Target, the glucose-subfamily IIA component of the PTS system from Bacillota: MFGFGKKEKEIYAPVDGELIQINQVNDPVFSTKAMGEGFAIDPSNGKIFSPIKGTVTSIFPTKHAIGLVDKDGLEVLIHIGIDTVELAGEGFELLVAEGAKVKPSTPLVKVDLDYLAEKGKEATTMIVFPNLKEKKLSIHPGVVEAAATIGTLE

Starting antibody Fv, numbered sequentially along each chain: VH: QVQLVQSGAEVKKPGASVKVSCRASGYTPPYSLDSWVRQAPGQGLEWMGWINPYSGETDYSQKLQGRVTMTTDTSTNTVYMELRTLQSDDTAVYYCARLEYSESRLRKSHYMDVWGQGTTVTVSS VL: DVVMTQSPLSLPVTLGQPASISCRSSQSRNSKRGNNLLNWFQQGPGQSPRRLIYKLSKRDSGVPDRFSGSGSGTDFTLKISRVEAEDVGVYYCMQVIEGKGTFGGGTKVEIK

Predicted structure:
Amino acid sequence: MFGFGKKEKEIYAPVDGELIQINQVNDPVFSTKAMGEGFAIDPSNGKIFSPIKGTVTSIFPTKHAIGLVDKDGLEVLIHIGIDTVELAGEGFELLVAEGAKVKPSTPLVKVDLDYLAEKGKEATTMIVFPNLKEKKLSIHPGVVEAAATIGTLE
Amino acid sequence: QVQLVQSGAEVKKPGASVKVSCRASGYTPPYSLDSWVRQAPGQGLEWMGWINPYSGETDYSQKLQGRVTMTTDTSTNTVYMELRTLQSDDTAVYYCARLEYSESRLRKSHYMDVWGQGTTVTVSS
Amino acid sequence: DVVMTQSPLSLPVTLGQPASISCRSSQSRNSKRGNNLLNWFQQGPGQSPRRLIYKLSKRDSGVPDRFSGSGSGTDFTLKISRVEAEDVGVYYCMQVIEGKGTFGGGTKVEIK
């Protein structure tokens, strides 16, 4: 019987919205899992929180992607929107710096959803685990709220 | 740039298996996806599946699920496609193809598509 | 099971004239999520395929600007603004749905 040991890691919703499976993302790089296993949220607002307890390891200069690591070395990439690197940082306001310790209640970035829509960008936010190896991600699609538990890694 | 070199042509009897290799040479970016596509004589392209050449994660066509296995050997930059329980309608040219992409941390996404030369597999009694 | 239907199956064109190829997906609950997952491939006689268009409308590296892709929903179009002799071959659309690819049946472009 699984599901009750210290081996499971909880994953949290980084933003309010509709959680979907990664293979439903409108970008083949994510939907084919070329960037790793993960999930996505179609956000209902623009405040993005950390999906894990950990440390910020990288922030792209264009502010649309943030790398995290947890205490066990689990790598997490948050990619905000589709083709949003093309916005060159416009529409994003960083709330953390590289090296910051974060938890599910920690806001990372504010995203101007109206601006993304004006520029024709989908705001779908992907959470991927580039080096997940043998661990299995279990997530539950549907409407979610930031900081709520939405799945586990075992 | 990356080049994909496939193993040579094979002749097989019905019921046998074939394992086709696809070796990448040149730079291998961290985000790649290899596809296997086959083409029967005089027919169109048929997608067989994907494999992430780094992680080994796979996804197969529903038609071939249970008969196909794709694997990767990162030490040699080689992916393999094995098709089991061959029948005459598995006679085809088998292609590997790699989607390579990068996203500039400063500016833009870039995408590339590279194909192997194809491997003819003939299944006849 | 997704089916991609291309039309026409054969397209004889006059050199220098435009060409247009249609592709329709059988996905009955069409989603906006499918638009960026449409590709076009070209296969010349005796050659490996090559991708022309990815993410609905983006040209791959080295693809001439006479090629353009468009569409939405279940209906997609590849256009060649002025056909050149090197454009002969078979053209395939391919859609990715839930991580799985499906090719269309192909359209053979040939010079009259």

All structures here are computer models, and the binding outcomes are predicted from them, not measured.

## Step 1: VL 33 and 35

The predicted effect of VL p.Arg33Lys/p.Asn35Tyr is strongly negative. In CDR-L1, Arg33 lies against target Ile20 and forms a salt bridge with target Asp42, while Asn35 grazes target Asn26. The variant has no reliable pose. Lysine keeps the charge but loses arginine's broad, flat tip, and tyrosine adds bulk, so either swap could be responsible.

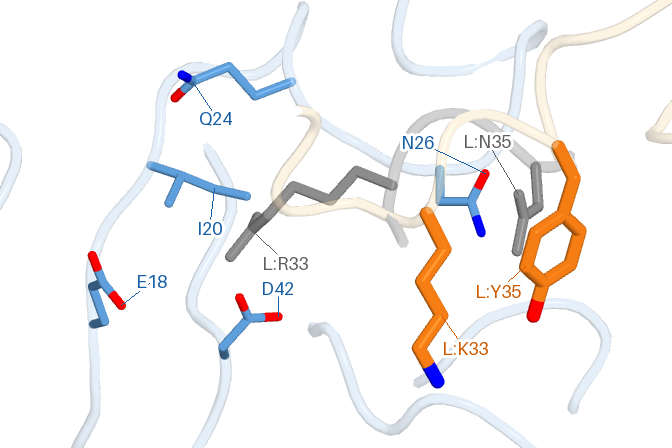
VL p.Arg33Lys/p.Asn35Tyr overlaid on the earlier pose near target Ile20, Asn26 and Asp42, with old side chains gray, new ones orange and target residues blue. Only one of the repeated predictions is pictured each time, with dashes for its possible hydrogen bonds; the discussion ignores those that don't recur across predictions.

## Step 2: VH 31 and 103

VH p.Tyr31Phe/p.Glu103Arg has a strongly negative predicted effect. Tyr31 in CDR-H1 rests on target Met35, and Glu103 in CDR-H3 hydrogen-bonds to target His64 and His79. Afterwards the model cannot place the antibody with confidence. Replacing an acceptor with a long, positive donor seems more disruptive than removing a hydroxyl, but the swaps are not tested separately.

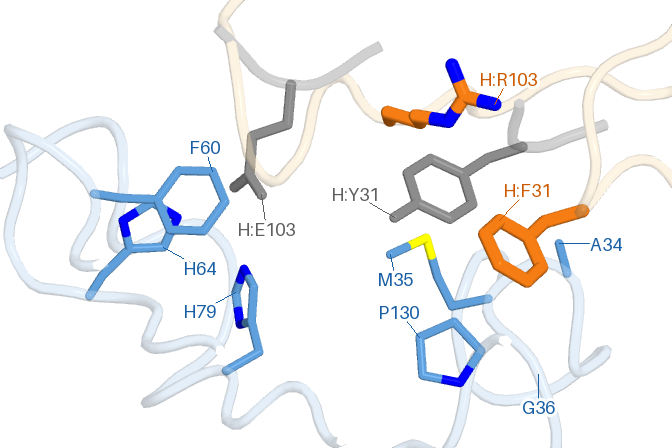
VH p.Tyr31Phe/p.Glu103Arg with target Met35, Phe60, His64 and His79.

## Step 3: VL 32

With VL p.Lys32Asn, the predicted effect is neutral. Neither side chain makes a lasting contact with the target from this CDR-L1 position, which probably explains the indifference. The starting design remains the running best.

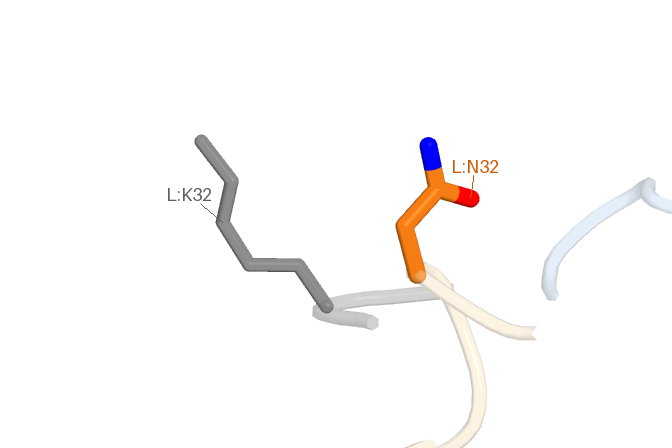
VL p.Lys32Asn, with the old binder overlaid on the new pose and no target residue near enough to show.

## Step 4: VH 52

For VH p.Asn52Phe, the predicted effect is strongly negative. Asn52 in CDR-H2 hydrogen-bonds to the backbone of target Ala34. A phenyl ring cannot make that bond and needs more room, which may be why no dependable pose emerges.

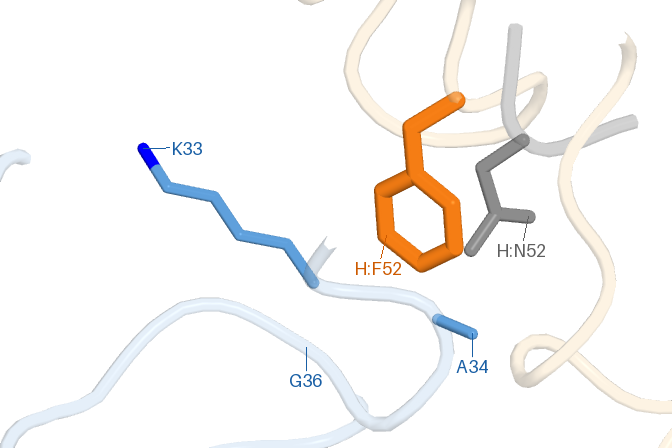
VH p.Asn52Phe beside target Lys33, Ala34 and Gly36.

## Step 5: VH 111

The swap VH p.Tyr111Val gives a plainly negative predicted effect. Tyr111 in CDR-H3 sits against target Val29, whereas the variant's placement is uncertain. Valine is hydrophobic too, so the result suggests that tyrosine's particular shape or its hydroxyl matters.

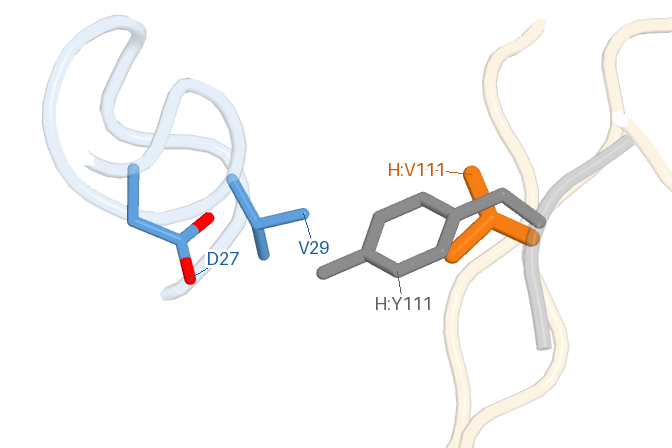
VH p.Tyr111Val near target Asp27 and Val29.

## Step 6: VH 107

The predicted effect of VH p.Arg107Gly is strongly positive, and the variant becomes the running best. Arg107 in CDR-H3 only brushes target Thr62, Val85 and Glu86, and glycine stays in marginal contact with Thr62 and Val85. These contacts do not explain the gain. Shedding a large, little-used side chain, or freeing the backbone, may let the loop settle better.

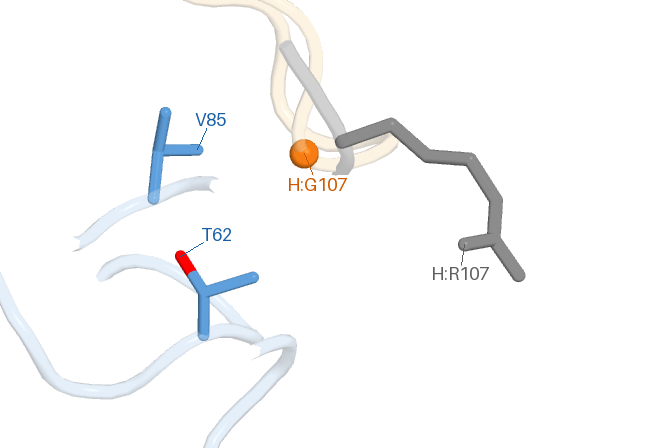
VH p.Arg107Gly near target Thr62 and Val85.

## Step 7: VL 34 and 35

VL p.Gly34Asn/p.Asn35Asp has a plainly positive predicted effect, and both swaps carry forward. Both original CDR-L1 residues merely skim target Asn26. The new Asn34 does the same, but Asp35 hydrogen-bonds to it through backbone and side chain. These bonds plausibly outweigh repulsion from nearby target Glu122, although neither swap can be credited alone.

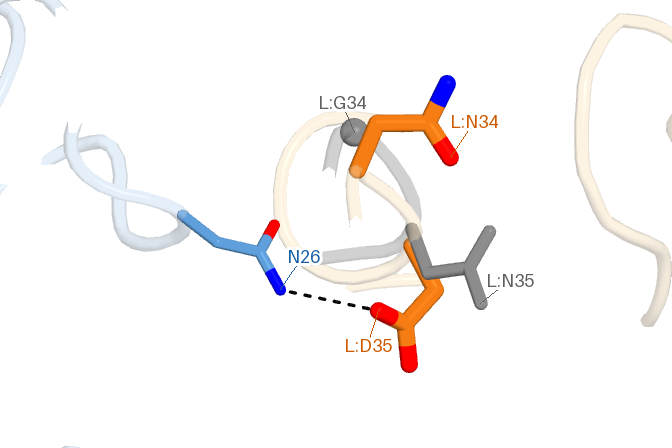
VL p.Gly34Asn/p.Asn35Asp beside target Asn26.

## Step 8: VH 103 and VL 98

Combining VH p.Glu103Ser with VL p.Glu98Leu gives a plainly negative predicted effect. Serine loses the glutamate's bonds to target His64 and His79 and its packing on target Val85. In CDR-L3, position 98 trades a hydrogen bond to target Gln24 for contact with target Asn23. VH Asn52, Tyr101 and Arg105 also lose contacts. Together with step 2, this suggests that VH 103 needs a long acceptor, though both results involve a second swap.

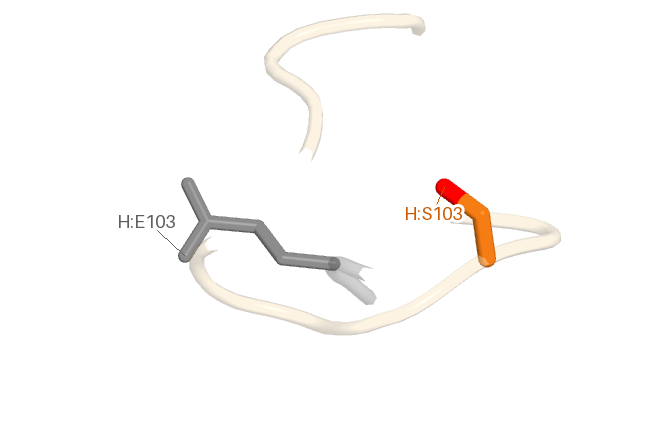
VH p.Glu103Ser, with the old binder overlaid on the new pose and no target residue within drawing range.

## Step 9: VH 99 and 111

For VH p.Leu99Ser/p.Tyr111Trp, both in CDR-H3, the predicted effect is strongly negative. Serine gives up leucine's faint contact with target Val29, while tryptophan still leans on that residue. Elsewhere, VH Glu103 stops packing against target His64, and VL Asp35 and Asn36 lose backbone hydrogen bonds to target Asn26. Such scattered losses suggest that one or both swaps disturb how the loops sit.

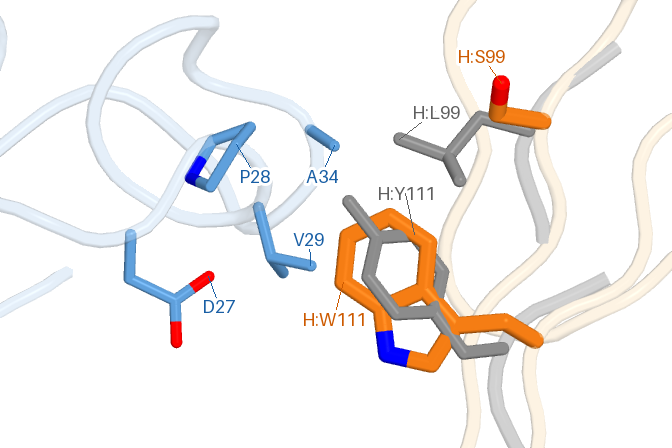
VH p.Leu99Ser/p.Tyr111Trp with target Asp27, Pro28, Val29 and Ala34.

## Step 10: VH 101

The predicted effect is plainly negative for VH p.Tyr101Glu. This CDR-H3 tyrosine covers target Val29 and Met35. Glutamate abandons that packing and brings a negative charge close to target Asp27 and Asp83, and both changes probably hurt. VL Glu98 gains contact with target Asn23, but VH Asn52, VH Arg105 and VL Leu37 lose contacts.

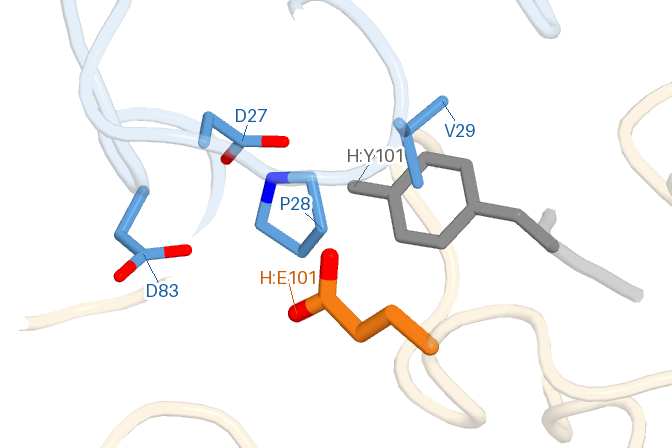
VH p.Tyr101Glu near target Asp27, Val29 and Asp83, with the old binder overlaid on the new pose.

## Step 11: VH 33 and VL 33

VH p.Leu33Ala with VL p.Arg33Leu has a strongly negative predicted effect. In the running best, VH Leu33 of CDR-H1 fits against target Thr32 and Ala34, and VL Arg33 now forms its salt bridge with target Glu122. The variant yields no trustworthy pose. Lost hydrophobic bulk, the lost arginine or both could account for this.

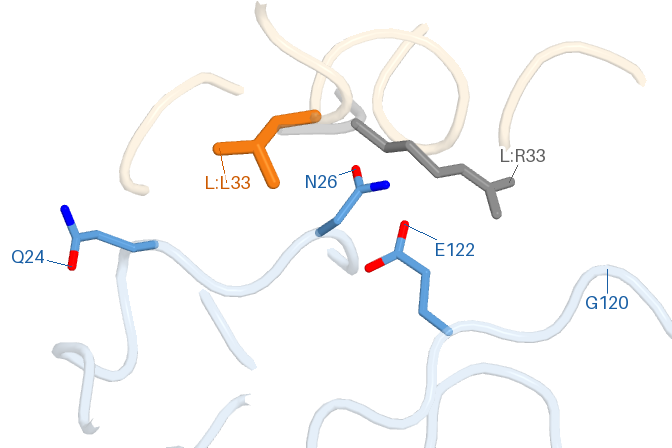
VL p.Arg33Leu among target Gln24, Asn26, Gly120 and Glu122.

## Step 12: VL 32 and 58

With VL p.Lys32Arg/p.Lys58Arg, the predicted effect is plainly positive, making this the running best. Lys32, idle in step 3, by now pairs with target Glu18 and Asp42. Arg32 keeps the Asp42 salt bridge and exchanges Glu18 for a hydrogen bond to the backbone of target Gln24. In CDR-L2, Arg58 preserves the salt bridges to target Asp83 and Glu86, though it approaches the like-charged target Lys121. VH Glu103 also gains packing on target Phe60. Arginine's extra hydrogen-bond donors may help, but each swap's share is unknown.

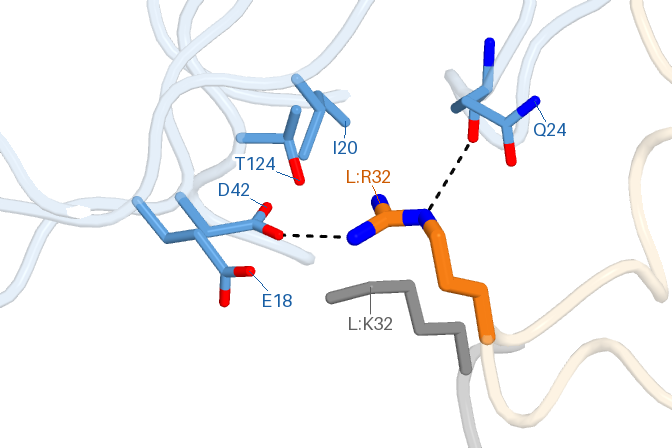
VL p.Lys32Arg with target Glu18, Ile20, Gln24 and Asp42.

## Step 13: VH 104 and 111

The predicted effect of VH p.Ser104Ala/p.Tyr111Trp is plainly negative. In CDR-H3, Ser104 hardly reaches target Phe60 and Val85, whereas Ala104 makes a backbone hydrogen bond to target His64. Tyr111 now hydrogen-bonds to target Asp27 as well as packing on target Val29, and tryptophan keeps neither interaction. VL Arg32 picks up target Ile20, but VH Asn52, Glu103 and Arg105 lose contacts. The losses appear to outweigh the gains.

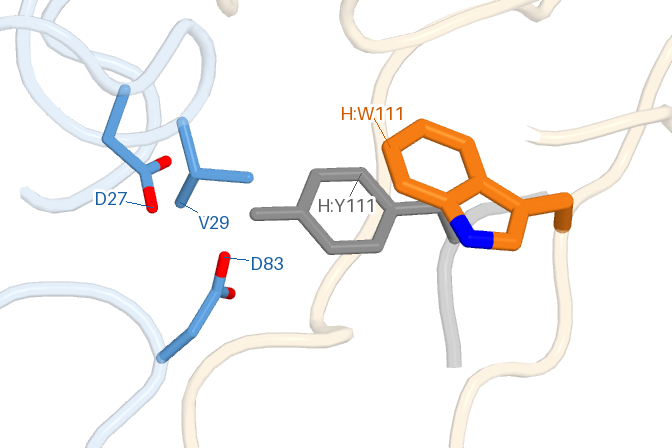
VH p.Tyr111Trp near target Asp27, Val29 and Asp83.

## Step 14: VH 111 and VL 36

Pairing VH p.Tyr111Arg with VL p.Asn36Gly gives a strongly negative predicted effect. Arg111 forms salt bridges with target Asp27 and Asp83 but leaves target Val29. In CDR-L1, Gly36 keeps its backbone hydrogen bond to target Asn26, without asparagine's side-chain bond and packing. VL Lys55 gains packing on target Asp27, while VL Arg33 loses its packing on target Glu122. New salt bridges apparently cannot replace the lost close fit.

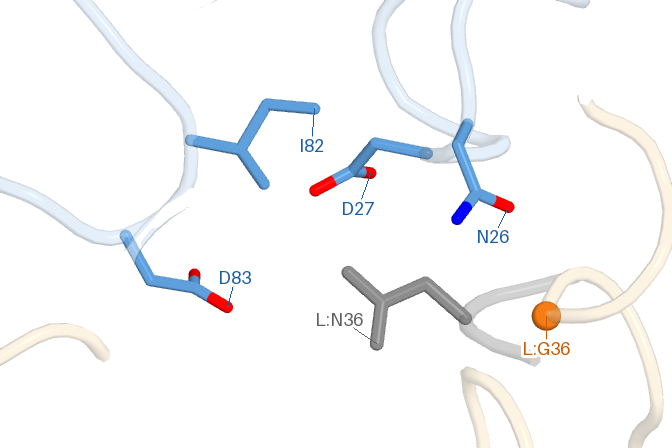
VL p.Asn36Gly with target Asn26, Asp27, Ile82 and Asp83.

## What the predictions favor

The overall best is the design from step 12, carrying VH p.Arg107Gly and VL p.Lys32Arg/p.Gly34Asn/p.Asn35Asp/p.Lys58Arg. Its modeled interface is confident, and its predicted binding is far better than the starting design's.

Final sequence: VH: QVQLVQSGAEVKKPGASVKVSCRASGYTPPYSLDSWVRQAPGQGLEWMGWINPYSGETDYSQKLQGRVTMTTDTSTNTVYMELRTLQSDDTAVYYCARLEYSESRLGKSHYMDVWGQGTTVTVSS VL: DVVMTQSPLSLPVTLGQPASISCRSSQSRNSRRNDNLLNWFQQGPGQSPRRLIYKLSRRDSGVPDRFSGSGSGTDFTLKISRVEAEDVGVYYCMQVIEGKGTFGGGTKVEIK

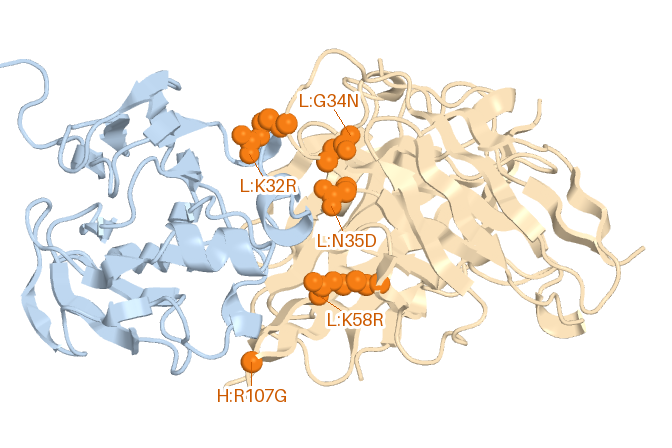
The final complex, with the target pale blue, the binder pale orange and side chains that differ from the start shown as orange spheres.

On VH, the predictions favor aromatic and aliphatic side chains over target Val29, Thr32, Ala34 and Met35, supplied by Tyr31, Leu33, Trp50, Tyr101 and Tyr111. At VH 111, every variant with valine, tryptophan or arginine fares worse than its tyrosine parent. The models also favor a compact polar VH Asn52 against the target backbone at Lys33 and Ala34, VH Glu103 reaching target His64 and His79, and glycine over arginine at VH 107.

On VL, they favor small hydrogen-bonding residues, Asp35 and Asn36, around target Asn26, with Leu37 packed alongside. Positive side chains meet the target's acids: VL Arg32 with Asp42, VL Arg33 with Glu122, VL Lys55 with Asp27 and Asp83, and VL Arg58 with Asp83 and Glu86.

The predictions argue against a bulky ring at VH 52, an acid at VH 101 and short hydrophobic residues at VH 111. With less certainty, because the swaps come in pairs, they also discourage replacing VH Glu103 or VL Arg33, and trading snug packing for additional salt bridges.